# Substitutions in a minibinder against an MBL fold metallo-hydrolase

The target was a metallo-β-lactamase (MBL) fold metallo-hydrolase from Actinomycetota, possibly a single domain of a larger protein.

Target sequence: MDNASYLVSTGGHALLIDAAAEPSRLLEVADELKVKITDVLTTHRHADHVGGLTEVMSATGAPHHASAQDADALPEPVDVTWGQDASVDESRELVTSSPLLEKLGLRYVILRGHTDGGLAVILPAEHAEDGVTHLFPGDSLFPGGVGKTDDNEAFTRLFNDVTARCFTLPDDTVVHPGHGDPTTIGAERPHLDEWRERGW

Starting binder, 87 residues: MELEREDIYVTFEGRELKVRFNRFEGGVRVLILFERNNLLIAWPNAEFENPDAAEYRVEVEGDRIRVEIESEGEVAIYEVSKEELFR

Computed backbone of the complex, before any changes:
């Protein structure tokens, strides 16, 4: 299974998004890139995205970030919660007194439906080295559709959150899903009506 | 070494704050938290030869919080004023 972990870094420090698996490999990659993992963020509570979490936390001591809705279900305590009000469409700053997060300029949205509190991270183009916006939606958005939901009510909620909160991003935004290949907002936008009618 | 968390609560400027010590293989990281979604400060790691032996002290001194970590003679000290903490 191709579970994704992402390192977002500046100045020799990195945010790890989803310690999914192979924690020794993640730590080795950080060492090879000469970055220290100073913050860890978990996008949602499903077990396949937290398989390496305990070991990474033990090795780094980094603050653990998650959505308020998913935090209590995670295998490691969450130090910082985000998105207490999940009804807000506008992205919000993912900023604390942490020097890394202040420098990265990250934003977030909550995407409800795959879990109650999918935490999606946005790296705005003006803070990205390649000048392109990057979206890390966990398992809420993939090439070809939104993430798996248990019923039609959950699908509708996820679809509405994804369209209102992610599809307002520029067409060249790169989407880095929790599994598999990347896509762009522009590649997926023409298919939204299909997804809505399909119901999945 | 497993990550171990220890919390010491202090009242500061009329608020109850949580000073969290995350003990890990290379040392201790200190956080000050207010409610679950407000990380007020995260200091750089305090490195220790033996973090398992670390002992913690938190003192409120006027309008400042002083945090001390000591392990087998090695000492790390952090201080923050109310202005820095609530900026």
């Amino acid at each position: 299974m191709d579970n994704a972990s992402y390192l977002v870094s500046t100045g020799g420090h990195a945010l790890l998004i989803d310690a999914a698996a192979e924690p020794s490999r993640l730590l080795e990659v950080a060492d090879e890139l000469k970055v220290k993992i100073t913050d860890v963020l978990t996008t949602h509570r499903h077990a396949d995205h937290v398989g390496g979490l305990t070991e990474v936390m033990s090795a780094t001591g980094a603050p653990h970030h998650a959505s308020a809705q998913d935090a209590d279900a995670l295998p490691e305590p969450v130090d910082v919660t985000w998105g207490q009000d999940a009804s807000v469409d506008e992205s919000r700053e993912l900023v604390t007194s942490s020097p890394l997060l202040e420098k990265l300029g990250l934003r977030y949205v909550i995407l409800r439906g795959h879990t109650d509190g999918g935490l999606a991270v946005i790296l705005p183009a003006e803070h990205a080295e390649d000048g392109v916006t990057h979206l890390f939606p966990g398992d809420s958005l993939f090439p070809g559709g939104v993430g798996k939901t248990d019923d039609n009510e959950a699908f509708t909620r996820l679809f509405n959150d994804v369209t209102a909160r992610c599809f307002t991003l520029p067409d060249d935004t790169v989407v880095h899903p929790g599994h598999g290949d990347p896509t762009t907002i522009g590649a997926e936008r023409p298919h939204l009506d299909e997804w809505r009618e399909r119901g999945w | 070494m497993e990550l171990e968390r220890e919390d010491i609560y202090v009242t500061f400027e009329g608020r109850e704050l949580k000073v969290r010590f995350n003990r890990f293989e290379g040392g201790v990281r200190v956080l000050i938290l207010f409610e679950r979604n407000n990380l007020l400060i995260a200091w750089p790691n305090a490195e220790f030869e033996n973090p398992d032996a670390a002992e913690y002290r938190v003192e409120v001194e006027g309008d400042r919080i002083r945090v001390e970590i000591e392990s087998e003679g090695e000492v790390a000290i952090y201080e923050v004023s109310k202005e820095e903490l609530f900026r």

The site consisted largely of target loops, with a helix end (Met57 to Thr60) and short pieces of strand. It offered exposed backbone, acidic side chains such as Asp79, and nonpolar ones such as Pro63 and Val80. Every structure and every effect on binding described here came from computation, not experiment. Each candidate was made from the best design so far and compared with it, and all substitutions were in the binder.

## Candidate 1: p.Met1Phe, p.Arg29Phe, p.Leu40Met

Met1 grazed target Ser58. Arg29 hydrogen-bonded to the backbone of target Thr38 and lay against Pro63, while the backbone of Leu40 bonded to target Ser97. With these substitutions applied, predicted binding was reduced, and the candidate was dropped. No reliable pose emerged. Phenylalanine cannot supply arginine's side-chain hydrogen bonds, a possible but unisolated cause.

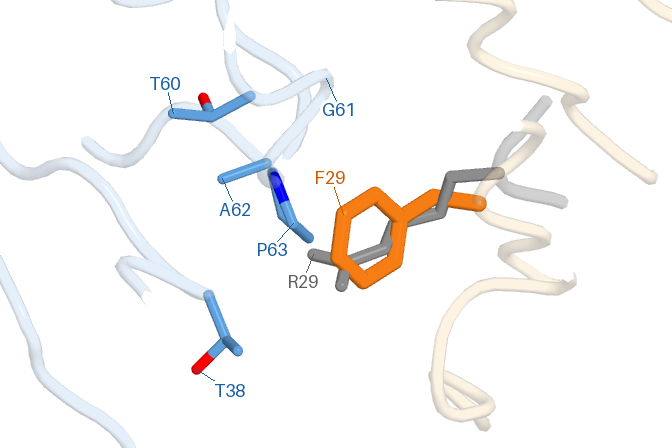
Close-up of p.Arg29Phe with target Thr38, Gly61 and Pro63, showing the old side chain in gray, the new one in orange and target residues in blue. Throughout, dashed lines are the polar contacts of just the one model drawn; the text follows the consensus of the predictions, so the two can differ.

## Candidate 2: p.Met1Arg, p.Arg5Lys, p.Arg87Glu

Arg5 formed a salt bridge with target Asp79, rested on Pro77 and hydrogen-bonded to its backbone. Met1 brushed target Ser58, and Arg87 had no lasting contact. Predicted binding worsened with this set, which was discarded. The binder could not be placed with confidence. Lysine retains the charge but may not bridge several partners as arginine's broad guanidinium group can.

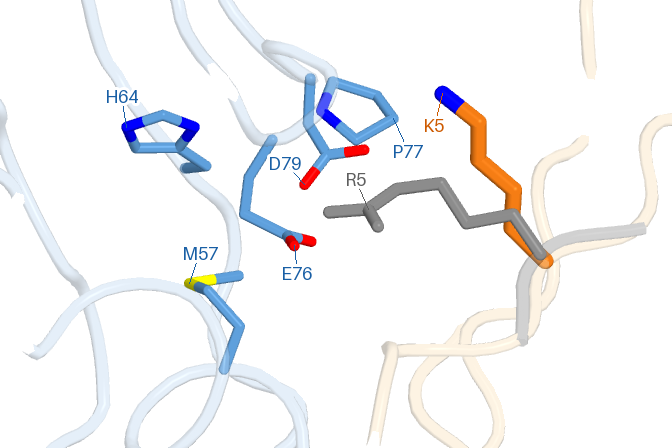
Close-up of p.Arg5Lys with target Glu76, Pro77 and Asp79.

## Candidate 3: p.Leu3Met, p.Asn22Gly, p.Leu40Tyr

Leu3 lay against target Met57, and its backbone bonded to Ser58. Asn22 skimmed target Gly61, Ala62 and Asp79, and Leu40 made its backbone bond to target Ser97. Relative to the best design so far, these substitutions weakened the predicted association and were not kept. The pose was uncertain, so contacts gave no explanation, though glycine can destabilize a strand.

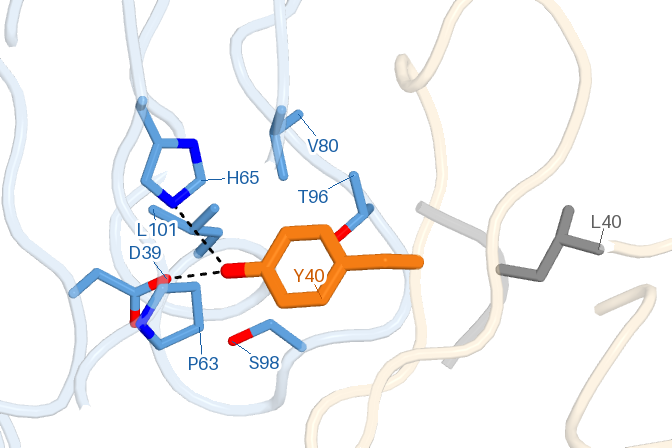
Close-up of p.Leu40Tyr with target Pro63, Val80 and Thr96.

## Candidate 4: p.Glu2Lys

Glu2, near the binder's amino terminus, only grazed target Ser58. As far as predicted binding went, p.Glu2Lys was beneficial, and it was carried forward. Lys2 made the same faint contact, so contacts did not explain the gain. The charge reversal may have suited a site bearing acidic residues.

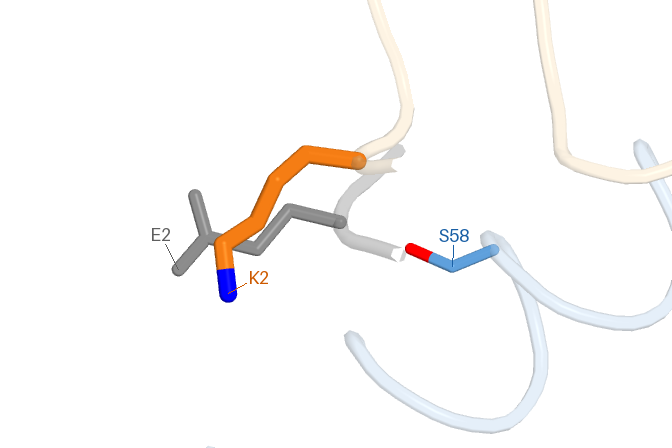
Close-up of p.Glu2Lys with target Ser58.

## Candidate 5: p.Glu4Arg, p.Asn45Ala, p.Asp52Glu

Asn45, in a loop, hydrogen-bonded to the backbone of target Thr60. Glu4 and Asp52 had no steady contact. Tighter binding was computed for this trio, which became the best design so far. None of the new residues engaged the target consistently. Binder Arg29 gained packing on target Gly61, while binder Leu3 lost it on target Ser58. The Asn45 bond appeared dispensable, and added positive charge may have helped, but no single substitution could be credited.

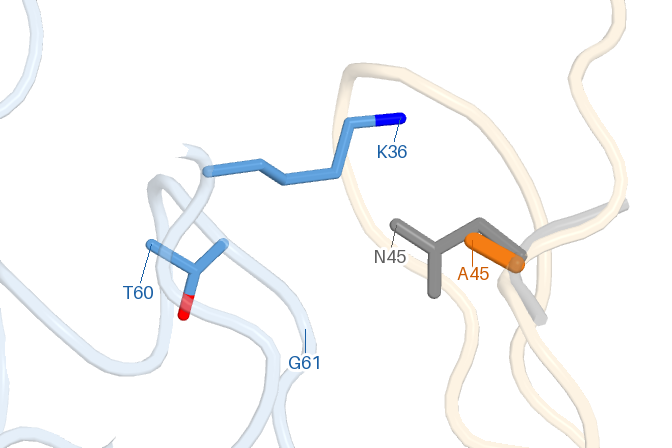
Close-up of p.Asn45Ala with target Thr60 and Gly61.

## Candidate 6: p.Leu3Arg, p.Leu39Lys

Leu3 rested on target Met57, and Leu39, in the fourth strand, on target Val80. With both substitutions applied, predicted binding was greatly reduced, and they were rejected. Neither new side chain held a contact. Binder Arg4 gained a salt bridge with target Glu76, but binder Arg29 came close to the like-charged target Lys36. Positive charge was probably a poor exchange for nonpolar packing at these positions.

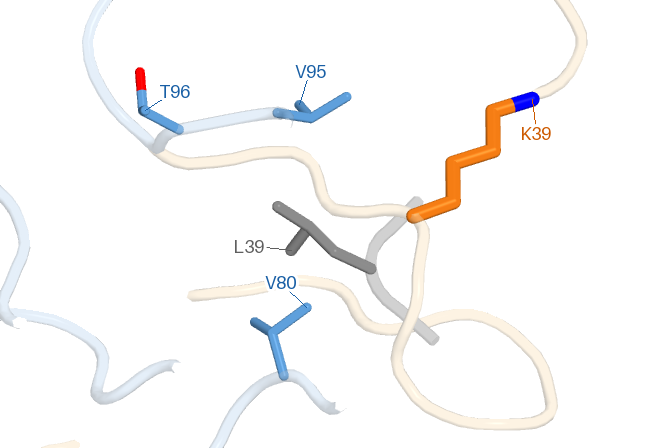
Close-up of p.Leu39Lys with target Val80, Val95 and Thr96.

## Candidate 7: p.Tyr9Arg, p.Ile41Phe

Tyr9 and Ile41 sat in strands and made no sustained target contact. Predicted binding improved with the pair, and both were retained. The new residues also stayed off the target, and binder Asn22 lost a hydrogen bond to target Asp79. The contacts therefore left the gain unexplained.

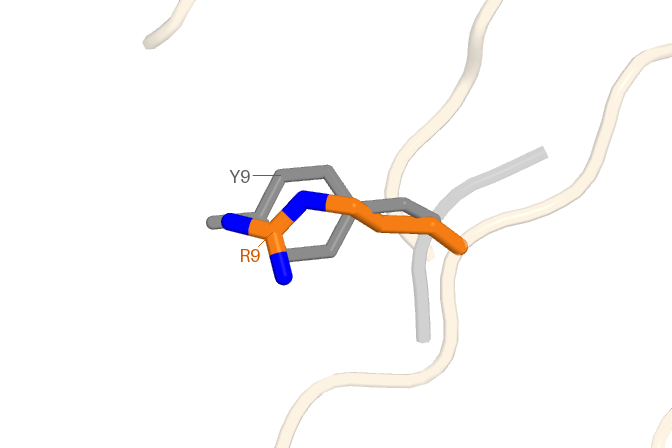
Close-up of p.Tyr9Arg, with no target residue near enough to draw.

## Candidate 8: p.Arg29Trp, p.Asn37Tyr

Arg29 hydrogen-bonded to target Ser97 and the Thr38 backbone, and lay on Gly61. Asn37 fitted against target Asp79 and Val80 and shared a backbone hydrogen bond with Thr81. Relative to the best design so far, the pair sharply weakened the predicted association and was set aside.

Trp29 spread over target Thr38 and Gly61 to Pro63, bonding to the backbone of Thr60 and Gly61. Tyr37 bonded to target Asp72 and covered Val78, Val80 and Thr81. The original hydrogen bonds disappeared, however, as did packing of binder Leu39 and Ala42 on target Ser97. The large rings probably disturbed the fit despite their broad contact.

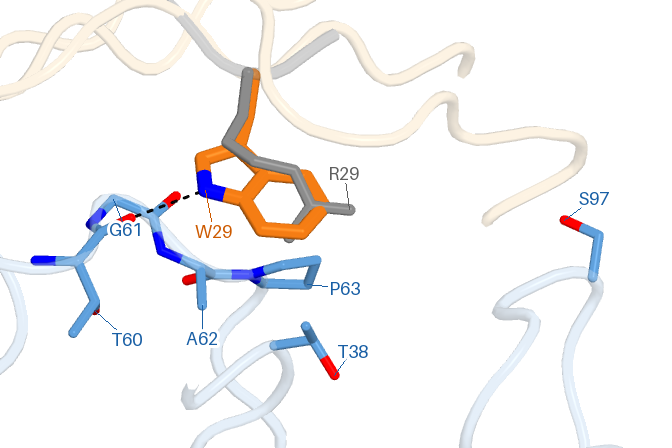
Close-up of p.Arg29Trp with target Thr38, Gly61, Pro63 and Ser97.

## Candidate 9: p.Leu33Val, p.Leu39Trp

Leu33 brushed target Asp79, while Leu39 nestled against target Val80, Thr96 and Ser97. As far as predicted binding went, the substitutions were strongly detrimental, and neither was kept. Val33 still brushed Asp79, but Trp39 had no steady contact, and binder Leu40 met target Val80 and Thr96 instead. Binder Arg29 also lost its bond to target Thr38. Together with the earlier lysine, this suggested that position 39 needed a nonpolar side chain of moderate size.

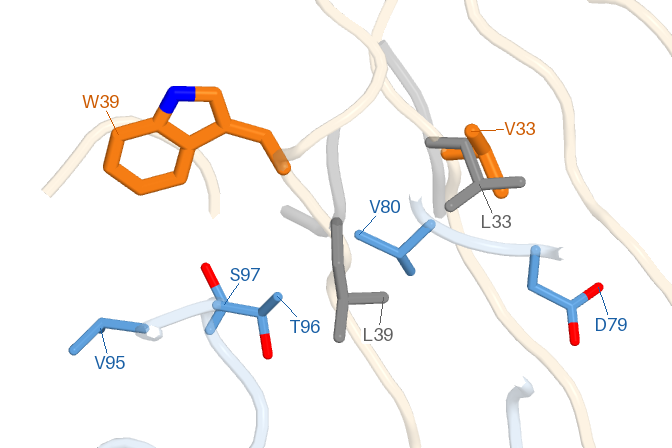
Close-up of p.Leu39Trp and p.Leu33Val with target Asp79, Val80, Thr96 and Ser97.

## Candidate 10: p.Arg20Glu, p.Asn22Glu, p.Phe24Leu

Arg20 formed a salt bridge with target Asp79, Asn22 bonded to the target's Gly61 backbone, and Phe24 covered target Ala59 to Gly61. Much weaker binding was computed for this set, which was dropped. No dependable pose was found. Glutamates near Asp79 would be expected to repel it, and leucine offers less flat surface than phenylalanine.

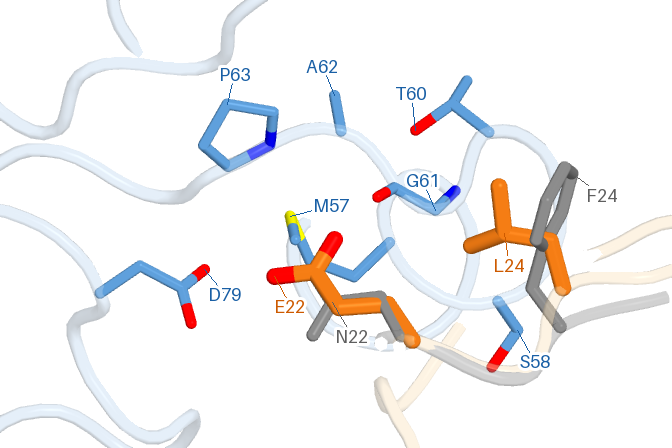
Close-up of p.Phe24Leu and p.Asn22Glu, laid onto the earlier design's pose, with target Thr60, Gly61 and Asp79.

## Candidate 11: p.Val10Ile, p.Asn38Gln, p.Ala76Val

These strand residues of the binder had no persistent target contact. With the substitutions applied, predicted binding was enhanced, and this became the best design so far. The replacements remained off the interface, but binder Asn22 regained its hydrogen bond to target Asp79. Slightly larger side chains may have adjusted the binder's own sheet, an indirect effect that the contacts could not establish.

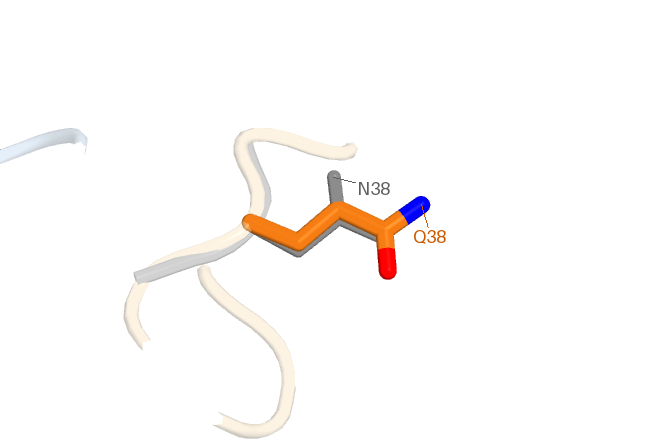
Close-up of p.Asn38Gln, with no target residue near enough to draw.

## Candidate 12: p.Arg5Lys, p.Arg29Gly, p.Leu31Ile

Arg5 now bridged target Glu76 and Asp79 while holding Pro77. Arg29 linked target Thr38, Gly61 and Ser97, and Leu31 lay on target Pro63 and Asp79. Predicted binding worsened greatly, and the set was rejected. Lys5 kept the Asp79 salt bridge and Pro77 packing but lost Glu76 and the backbone bond. Gly29 merely skimmed Gly61, and Ile31 lost Pro63. Each substitution gave up contacts, so the cost was probably shared.

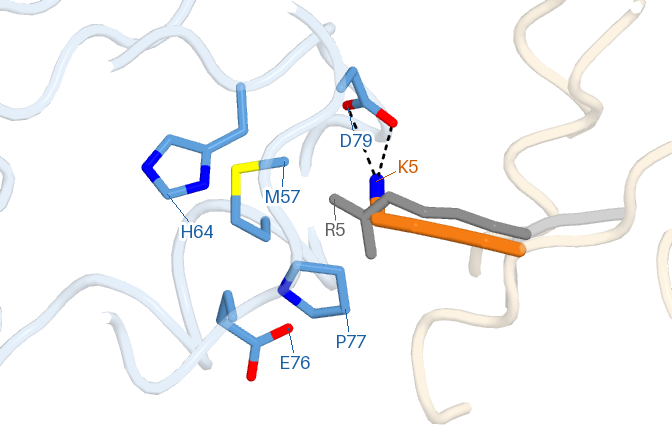
Close-up of p.Arg5Lys with target Glu76, Pro77 and Asp79.

## Candidate 13: p.Glu25Ser, p.Leu31Ile, p.Ala42Met

Glu25 lay against target Ser58 and shared a backbone hydrogen bond with it. Leu31 touched target Pro63 and Asp79, and Ala42 touched target Ser97. Relative to the best design so far, this combination weakened the predicted association and was not adopted.

Ser25 kept the backbone bond and also bonded to the Ser58 backbone through its side chain. Met42 reached target Pro63, Ser98 and Pro99, while binder Arg29 shifted away from target Thr38. Ile31 again missed Pro63, suggesting that a side chain branched close to the backbone lacked leucine's reach.

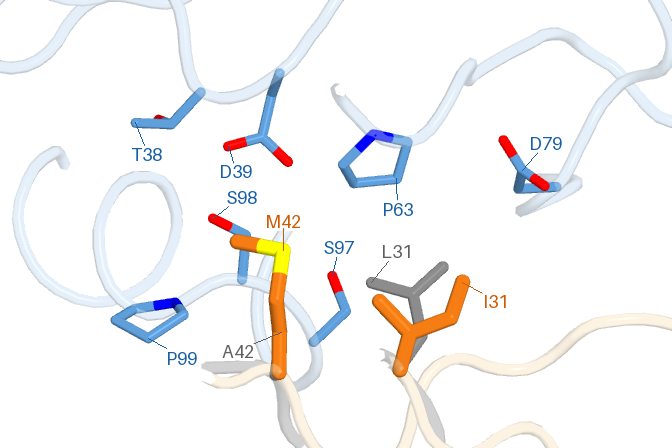
Close-up of p.Ala42Met and p.Leu31Ile with target Pro63, Asp79, Ser97 and Pro99.

## Candidate 14: p.Arg20Tyr, p.Glu25Val, p.Asn37Tyr

Arg20 paired with target Asp79 and Glu25 with target Ser58. Asn37 ran along target Asp79 to Thr81. As far as predicted binding went, these substitutions were highly detrimental and were discarded. The pose was unreliable. Removing the salt bridge and adding bulk at position 37 were both plausible causes, consistent with earlier candidates.

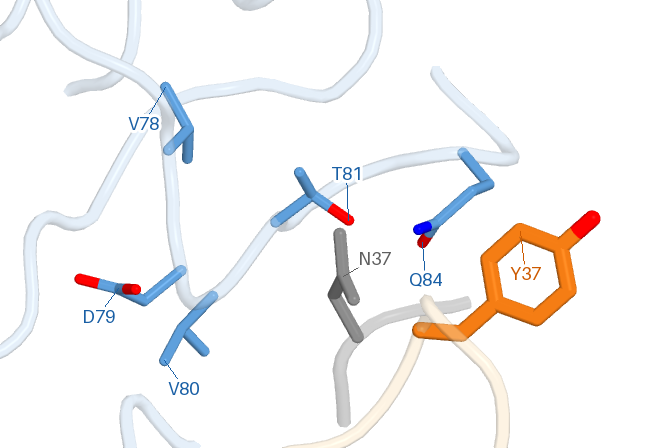
Close-up of p.Asn37Tyr, laid onto the earlier design's pose, with target Asp79, Val80 and Thr81.

## Candidate 15: p.Glu25Leu, p.Arg29Lys, p.Leu33Glu

Glu25 held target Ser58, Arg29 bonded to target Thr38 and Ser97, and Leu33 grazed target Asp79 and Val80. Far weaker binding was computed, and the candidate was dropped. The model settled on no trustworthy arrangement. Lysine may have failed to span arginine's partners, and Glu33 may have brought negative charge too near Asp79.

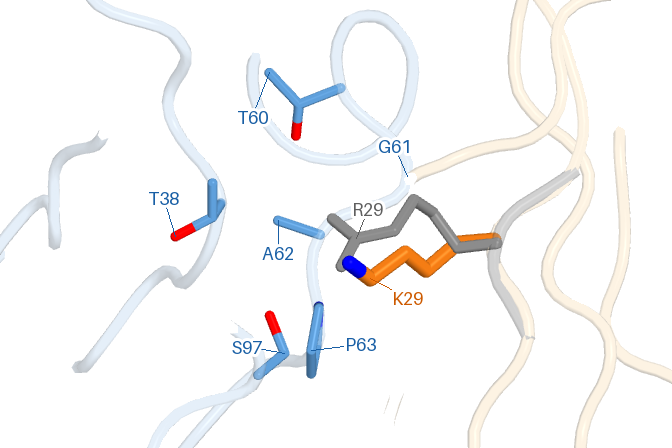
Close-up of p.Arg29Lys, laid onto the earlier design's pose, with target Thr38, Gly61 and Ser97.

## Candidate 16: p.Leu85Val

Leu85, in the binder's helix, had no regular target contact. With p.Leu85Val applied, predicted binding was roughly maintained, and the best design so far stood. Val85 made no steady contact either, as expected for a conservative change away from the site.

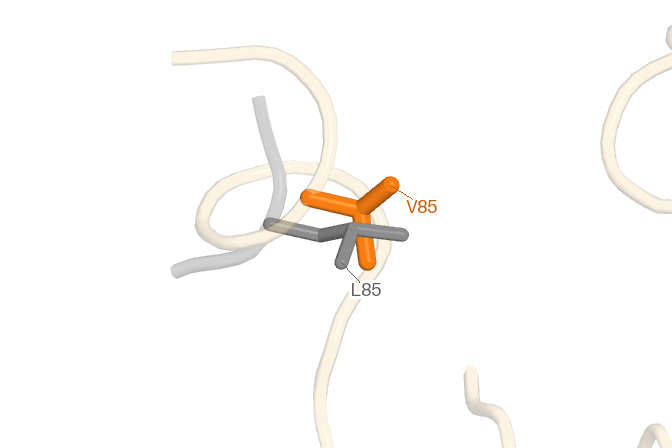
Close-up of p.Leu85Val, with no target residue near enough to draw.

## Candidate 17: p.Phe24Tyr, p.Leu33Ser, p.Asn37Asp

Phe24 covered target Ala59 to Gly61, Leu33 skimmed target Asp79 and Val80, and Asn37 lay along target Asp79 to Thr81. Predicted binding worsened markedly, and the set was not kept.

Tyr24 preserved the ring's contacts, but Ser33 lost touch. Asp37 retained the Thr81 backbone bond yet packed only against Asp79, a like charge. Binder Arg29 traded its bonds to target Thr38 and Ser97 for the backbone of Thr60 and Gly61. Positions 33 and 37 thus seemed likelier causes than position 24.

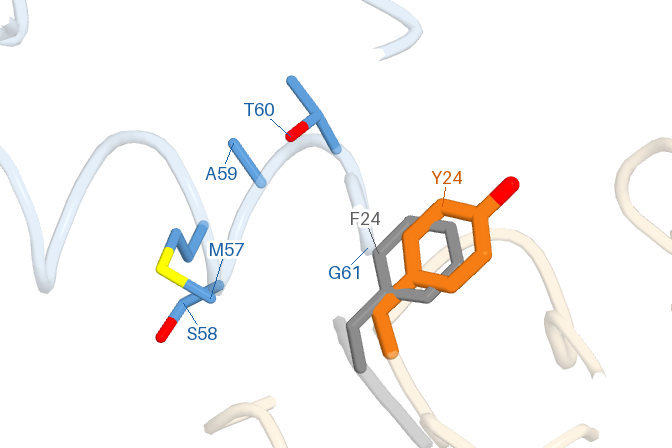
Close-up of p.Phe24Tyr with target Ala59, Thr60 and Gly61.

## Candidate 18: p.Asn37Pro

Asn37 packed along target Asp79, Val80 and Thr81, with its backbone bond to Thr81. Relative to the best design so far, p.Asn37Pro greatly weakened the predicted association and was rejected. Pro37 kept its Thr81 contacts but left Asp79 and Val80. Binder Asn22 and Arg29 also lost their bonds to target Asp79 and Ser97, respectively. This lone substitution suggested that the backbone bond was insufficient without asparagine's fit, although proline may also have distorted the strand.

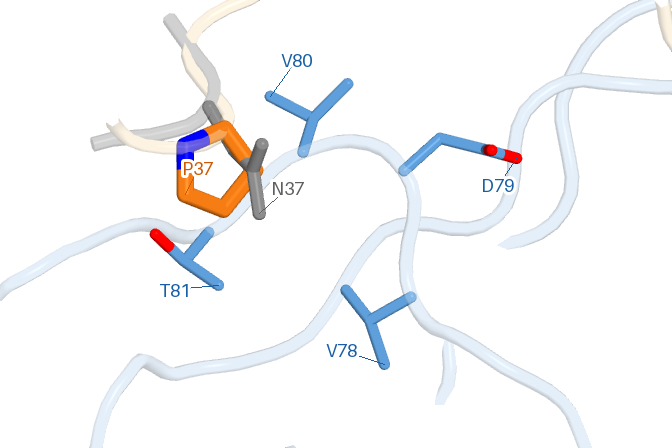
Close-up of p.Asn37Pro with target Asp79, Val80 and Thr81.

## The resulting design

Candidate 11 was the best overall, with a confidently modelled interface and far better predicted binding than the start. It carried p.Glu2Lys, p.Glu4Arg, p.Tyr9Arg, p.Val10Ile, p.Asn38Gln, p.Ile41Phe, p.Asn45Ala, p.Asp52Glu and p.Ala76Val.

Final binder sequence: MKLRREDIRITFEGRELKVRFNRFEGGVRVLILFERNQLLFAWPAAEFENPEAAEYRVEVEGDRIRVEIESEGEVVIYEVSKEELFR

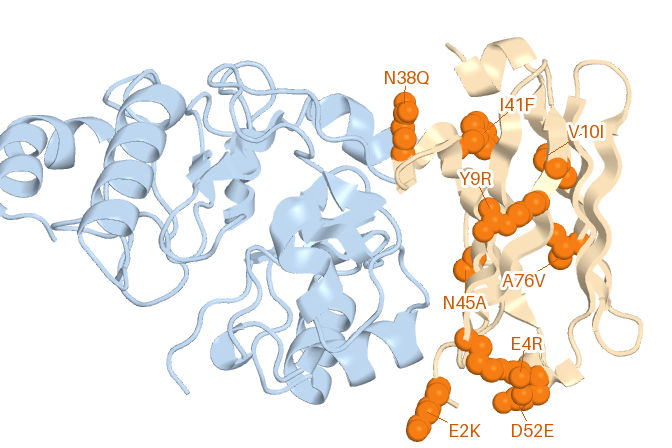
The final complex, with the target in pale blue, the binder in pale orange and side chains that differ from the start as orange spheres.

## What this target wants from a binder

The predictions favored preserving the central contacts and changing their surroundings. Apart from position 37, the interface positions were tested only in combinations, so their preferences remained inferences.

Arginine was favored at binder positions 5 and 20, facing the target's acidic patch at Glu76 and Asp79, and at 29, spanning target Thr38 and Ser97. Compact, neutral asparagine suited position 22, between target Gly61 and Asp79, and position 37, along target Asp79 to Thr81. Leucine suited position 3 against target Met57, 31 against Pro63 and 39 against Val80 and Thr96. An aromatic ring at 24 covered target Ala59 to Gly61, while binder Glu25 and Arg36 supplied backbone bonds to target Ser58 and Thr81.

The predictions disfavored acidic side chains near target Asp79, lysine in place of the interface arginines, charge at the leucine contacts, large rings at binder positions 29, 37 and 39, and proline at 37. Added positive charge accompanied gains only where it left the nonpolar contacts intact.